# Designing a minibinder against a Haematobacter DUF6950 protein

The target is a DUF6950 domain-containing protein from Haematobacter.

Target sequence: MNRQMMLFDYIAAVWSRPMDDGHDCARFADDWYRAVHGESLMPFNYRSQGRALARLRKMGFADHVAYLATRLEECPVALGQVGDIAAVPGQQYPALGIVQGEGIYAPMPTGKIVVPLTAAERMFRL

Starting binder sequence: MVEYFEIIELKESPYGSVGKAKDENGREYLAIIYKDINGKKYVDLYSPETDEYFVRPLEDVKRR

Here is the predicted structure of the unmutated complex.
Amino acid sequence: MNRQMMLFDYIAAVWSRPMDDGHDCARFADDWYRAVHGESLMPFNYRSQGRALARLRKMGFADHVAYLATRLEECPVALGQVGDIAAVPGQQYPALGIVQGEGIYAPMPTGKIVVPLTAAERMFRL
Amino acid sequence: MVEYFEIIELKESPYGSVGKAKDENGREYLAIIYKDINGKKYVDLYSPETDEYFVRPLEDVKRR
């Protein structure tokens, strides 16, 4: 199954899910990574968005973008490919999204949106 | 060339909507409905049969 087909299958499965303790932007990206690679980027459990960030800070990372930078190959934003993980501006901390073509699927606290590729601040190769 | 899409099945949610659409030839598409940063609604239309996708303003897609 090619990467684009895998992504649309994944998005279809999760896109209408409410943002809650089990479904936040970090889990959105990590569940995608696991769907492709069979293992998690962030193999630690947490019960909420705030607890996930607190755990990362206890580990010495300012946020989940800093953590991803130690786990994935970073690339220029303009070179983002289908399935790559993007850091986009968030309200309190950066949000994570998944690239599809010219857009980035981004689960925000206010709802799931698509932002242009140029809105990404950093890009990580899947 | 595909000019028209009609939503034939929709699971609506205030968080994000997913459904199915068909084109004028009856080919089915996965439909992902979202907003851009300005609140305008769009739909991504993906065909697993052809591995093609299209983006349309939601207002341009026929609904029941």

All structures and binding effects here are computed rather than measured.

1. I32N is predicted to make the binder far less sticky toward the target than the starting design, our first incumbent. Binder I32, on strand 3, rests against target F8, I11, A12 and W15. With asparagine there, no reliable complex emerges, probably because a polar amide suits this nonpolar patch poorly.

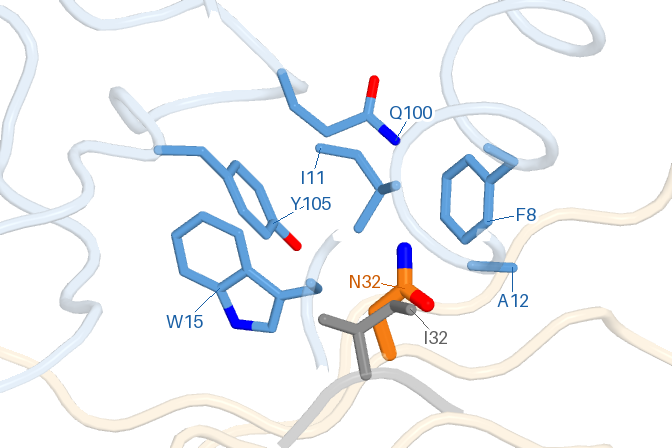
I32N near target F8, I11, A12 and W15, with the old side chain gray, the new one orange and target residues blue. Here and below, any dashes link polar atoms that lie close in one sampled model; some don't hold up in repeat predictions, and the text doesn't count them.

2. Following Y53F, the target is expected to be bound better than by the incumbent. On binder strand 5, either ring lies against target F8 and Q100, but binder D44 now gains a hydrogen bond to Q100. Removing the hydroxyl may let these polar groups pair more easily. This variant becomes the incumbent.

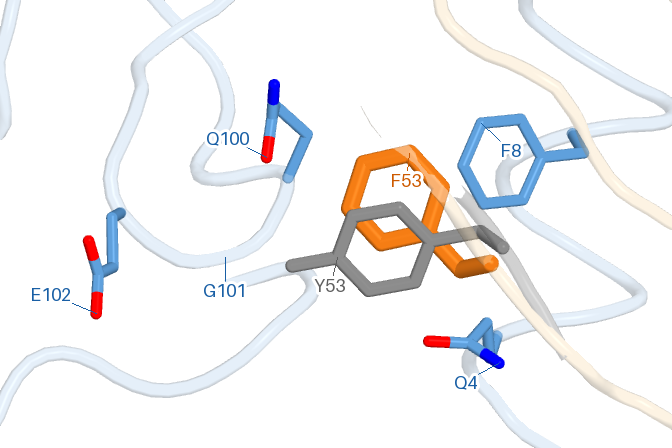
Y53F with target Q4, F8 and Q100.

3. Engineered into the incumbent, I32S+Y46A+P48S+F53Y greatly loosens predicted binding, leaving no dependable pose. The variant shrinks binder I32 and Y46, which covers target Q4, M5 and F8. It also replaces a loop proline that grazes target M5 and reverses the previous substitution. Lost nonpolar packing is a plausible cause, though the four effects cannot be separated.

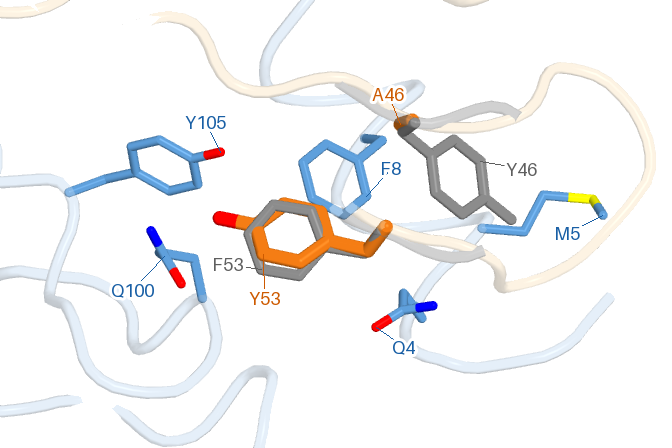
F53Y and Y46A laid onto the earlier design's pose, near target Q4, M5, F8 and Q100.

4. Swapping in Y15D leaves predicted binding about equally good. In its loop, binder Y15 touches target R17 and P18 and makes a backbone hydrogen bond with target K112. Aspartate only brushes target G111 and K112, so the tyrosine's contacts appear dispensable. The incumbent stays.

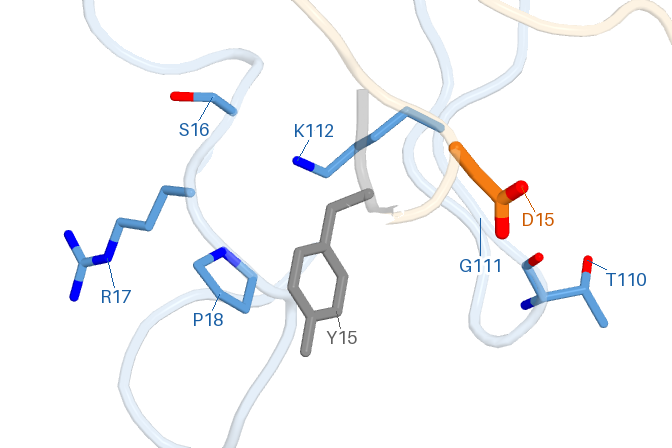
Y15D with target R17, P18, G111 and K112.

5. G16F+L30F+F53T+V55R renders the modelled binder much less sticky, and its placement becomes uncertain. Larger side chains replace binder G16, close to target W15 and S16, L30, against target F8 and A12, and V55, near target Q100. Meanwhile, binder position 53 loses its ring. Crowding and lost packing could both contribute.

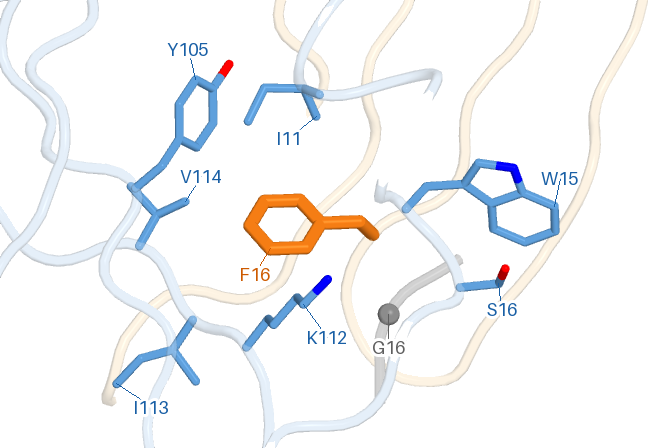
G16F with target W15, S16 and K112.

6. With Y15D+L30I+D51N+F53L, the target is predicted to be bound better than by the incumbent. Binder D15 now lies against target K112 and retains the backbone hydrogen bond to it. Binder I30 and L53 both keep target F8, while giving up A12 and Q100, respectively. Binder N51 holds its hydrogen bonds to target Q4 but drops the one to N2.

Elsewhere, binder K11 meets target S16, binder I32 reaches target Y105, and binder K35 adds a backbone hydrogen bond with target K112. This suggests a better overall fit, but no single substitution can take the credit, and Y15D alone changed little. All four carry forward in the new incumbent.

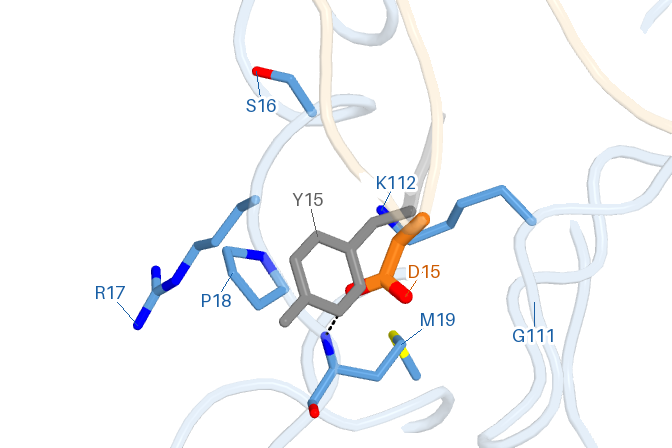
Y15D with target R17, P18, M19 and K112.

7. Introducing I30Q loosens predicted binding. Glutamine on binder strand 3 still touches target F8 and adds a hydrogen bond to target D9. Binder I32 and D44 gain contact with target F8, and binder L53 with target Q100. However, binder I32 leaves target Y105, and binder Y46 loses a hydrogen bond to the backbone of target M5. The new contacts apparently fail to repay this rearrangement, and I30 stays.

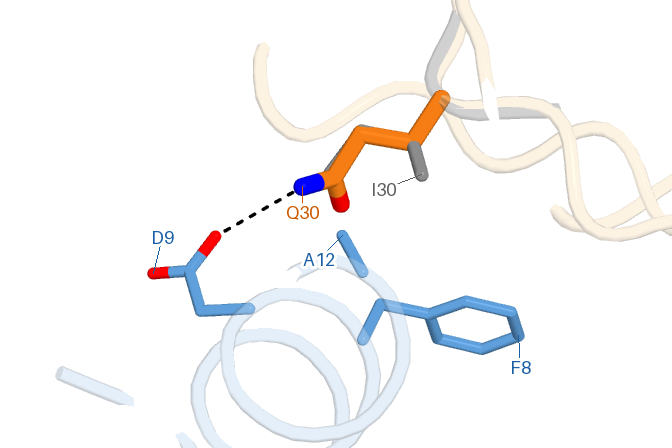
I30Q with target F8, D9 and A12.

8. R63I leaves an equally good binder, or nearly so, in the prediction. This position lies in the binder's C-terminal tail, where neither side chain makes lasting contact with the target. That probably explains why removing a charge matters so little. The incumbent is kept.

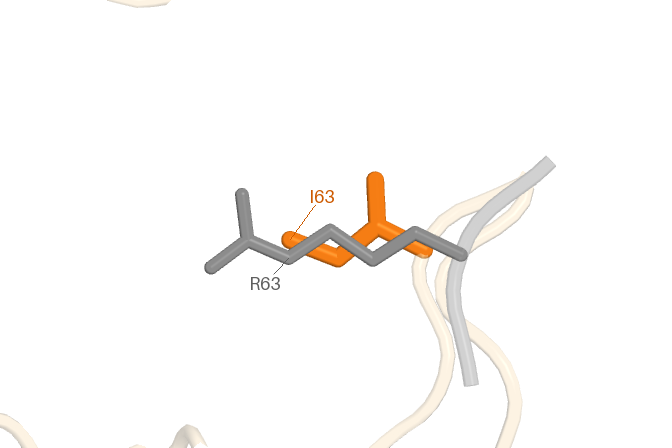
R63I, with no target residue near enough to be drawn.

9. V18S+Y34R+Y46K+L53P sharply reduces predicted stickiness and gives no trustworthy pose. In the incumbent, binder V18 contacts target A12 and W15, binder Y34 contacts target W15, I113 and V114, and binder Y46 and L53 share target F8. Polar or charged groups likely fit these surfaces badly, and proline may also disrupt strand 5.

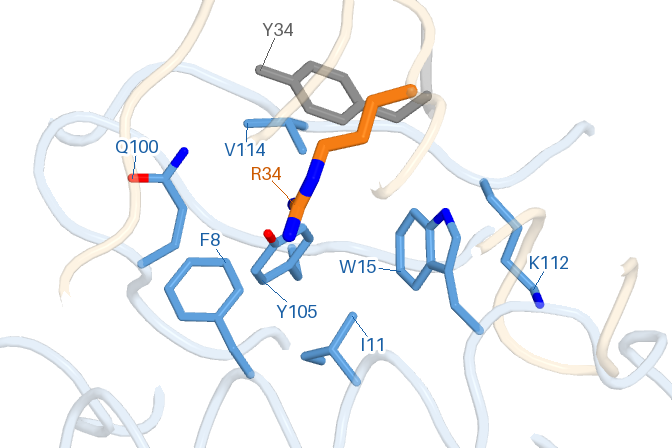
Y34R laid onto the earlier design's pose, near target W15, K112 and V114.

10. Following K11S+V18M+Y34F+D36V, the target is expected to be bound far worse, with no convincing arrangement of the two chains. The variant shortens binder K11, which hydrogen-bonds to target S16, and alters binder V18 and Y34, both against target W15. Binder D36 has only marginal contact with target I113 and V114. The cause is unresolved, but keeping nonpolar groups around target W15 is evidently not enough.

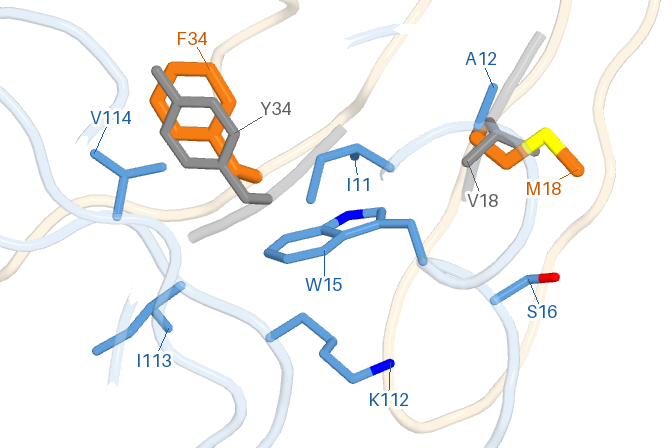
Y34F and V18M with target A12, W15, I113 and V114.

11. Built into the incumbent, S17R+Y34F+K35A+N51K greatly weakens computed binding, and no reliable complex forms. Long, positive side chains replace binder S17, at the edge of target W15, and binder N51, which hydrogen-bonds to target Q4. Binder K35 bonds to target K112 and V114 through its backbone, which alanine could in principle still do. Y34F recurs here, but it is never tested alone and cannot be singled out.

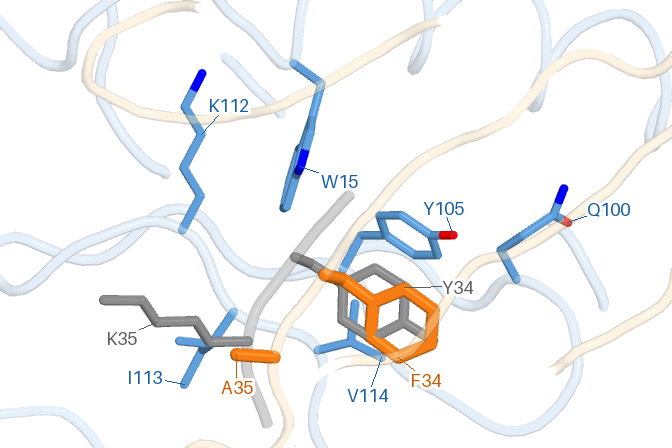
Y34F and K35A with target W15, K112, I113 and V114.

12. Swapping in I32T gives a much weaker predicted binder. Threonine still touches target I11, W15 and Y105 but loses A12. Binder I30 also loses target F8, and binder K35 loses its backbone hydrogen bond with target K112. Threonine is branched like isoleucine but smaller and more polar, so it probably fills the site too poorly to support the neighboring contacts.

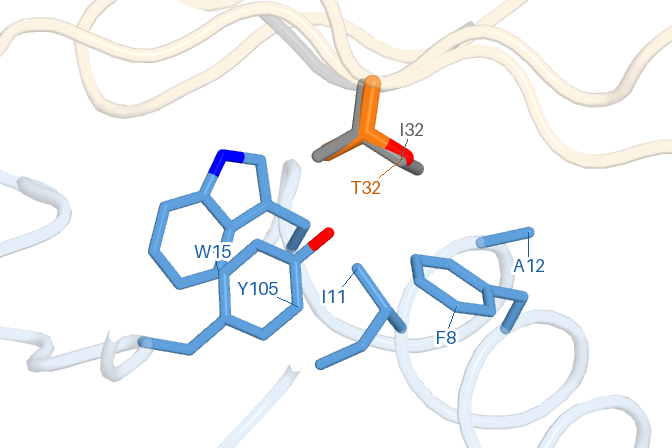
I32T with target I11, A12, W15 and Y105.

13. D44N makes the binder far less sticky in the model. On binder strand 4, aspartate hydrogen-bonds to target Q100 and Y105, whereas asparagine keeps only the Y105 bond and leans against target F8. As in variant 7, binder I32 trades target Y105 for F8, binder L53 reaches target Q100, and binder Y46 loses its bond to the target M5 backbone. A carboxylate, with two accepting oxygens, seems better suited to bridging the two polar partners.

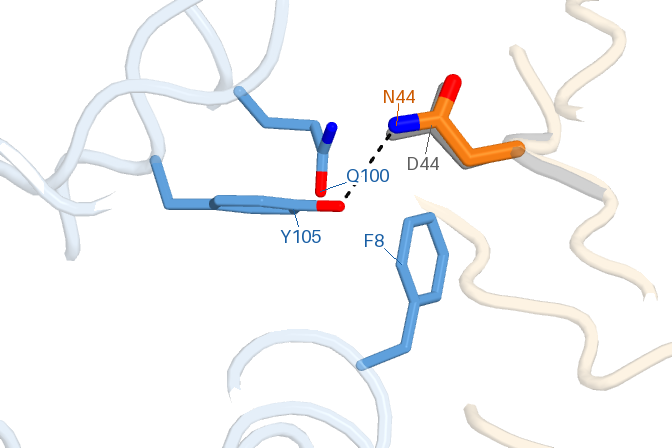
D44N with target F8, Q100 and Y105.

14. After S17Y+I30F+I32V+D36T, the target is predicted to be held far worse, and the pose is uncertain. Aromatic rings replace binder S17, beside target W15, and binder I30, against target F8. Valine shortens the central binder I32, while binder D36 is peripheral. Crowding at the edges and underfilling at the center are both possible.

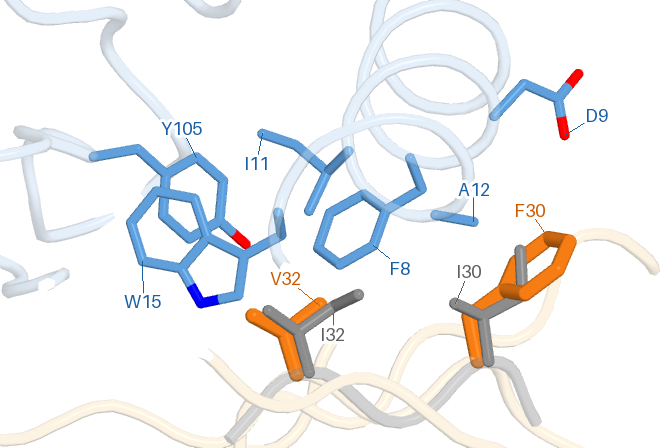
I32V and I30F with target F8, I11, A12 and W15.

15. K35R roughly preserves predicted binding. On binder strand 3, arginine makes the same backbone hydrogen bonds with target K112 and V114 as lysine does. This strand pairing uses main-chain atoms, which likely explains why a similar side chain serves equally well. The incumbent retains K35.

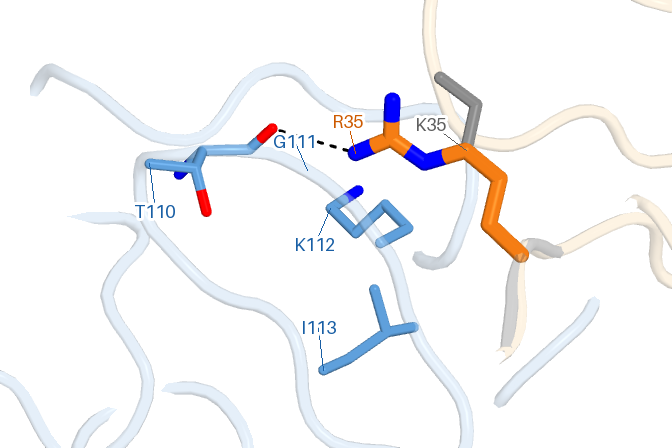
K35R with target G111, K112 and I113.

16. S17Y+V18T+Y46Q+L53I is expected to leave a much weaker binder, with no credible docking. Near target W15, binder position 17 gains bulk and position 18 gains a hydroxyl. Near target F8, binder position 46 loses its ring and position 53 changes its branching. Added polarity at two packing positions may be costly, but no substitution is isolated.

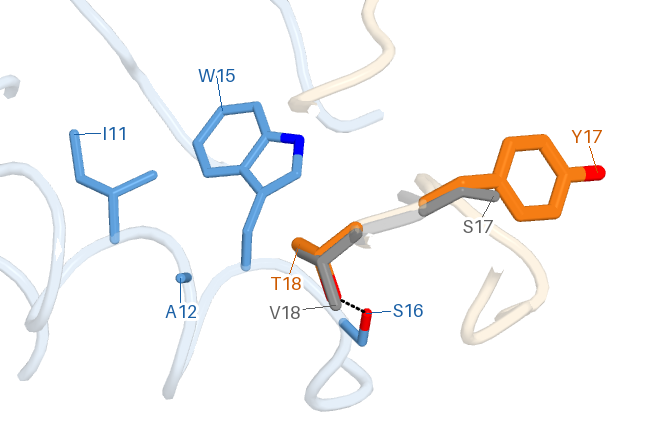
V18T and S17Y with target A12, W15 and S16.

17. In the prediction, I32Y renders the binder far less sticky and leaves its position unsettled. The space that binder I32 occupies among target I11, A12, W15 and Y105 is probably too tight for tyrosine. Together with the asparagine and threonine variants, this suggests that both shape and nonpolar character matter.

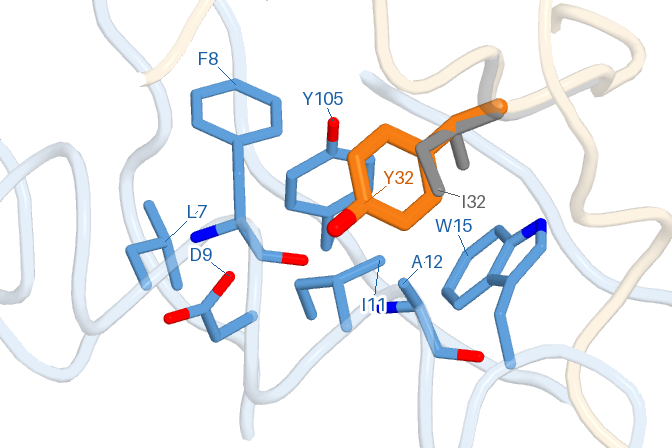
I32Y laid onto the earlier design's pose, near target I11, A12, W15 and Y105.

18. Following I32W+I33D+K35L+Y46F, the target is expected to be bound far worse, again without a dependable pose. Tryptophan puts a still larger group at binder position 32. Binder I33 and K35 both make backbone hydrogen bonds, the former to target W15 and the latter to the target's strand. Y46F removes the hydroxyl that presumably bonds to target M5. Crowding at position 32 would fit variant 17, though the other substitutions may contribute.

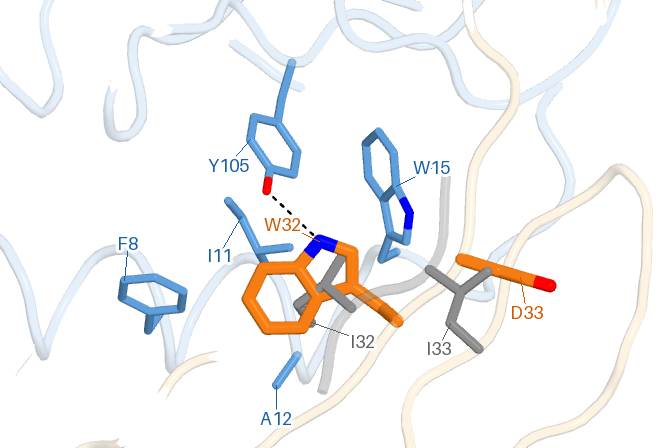
I32W and I33D with target F8, I11, A12, W15 and Y105.

The best design overall is variant 6, which differs from the start by Y15D+L30I+D51N+Y53L. It is predicted to bind far better than the starting design, and its interface is modelled with confidence.

Final binder sequence: MVEYFEIIELKESPDGSVGKAKDENGREYIAIIYKDINGKKYVDLYSPETNELFVRPLEDVKRR

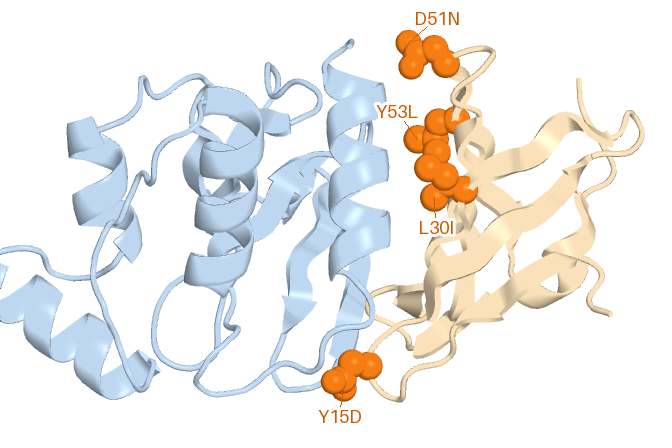
The final complex, with the target pale blue, the binder pale orange and side chains that differ from the start shown as orange spheres.

The predictions favor a binder that lays a well-fitted nonpolar sheet over target F8, I11, A12 and W15. The clearest preferences are isoleucine at binder position 32 and aspartate at binder position 44, bridging target Q100 and Y105. Beside target F8, binder position 30 does better with isoleucine than glutamine, and position 53 does well with phenylalanine or leucine.

The favored design also keeps binder V18 and Y34 against target W15, binder Y46 over target Q4, M5 and F8, and binder N51 bonded to target Q4, although none of these is tested alone. Backbone hydrogen bonds from binder positions 15, 33 and 35 complete the fit, with binder K11 and S13 engaging target S16. Positions 15, 35 and 63 tolerate the single substitutions tried. The predictions argue against polar or bulky residues at binder position 32, against neutralizing binder D44, and against adding a hydrogen bond at the expense of the surrounding fit.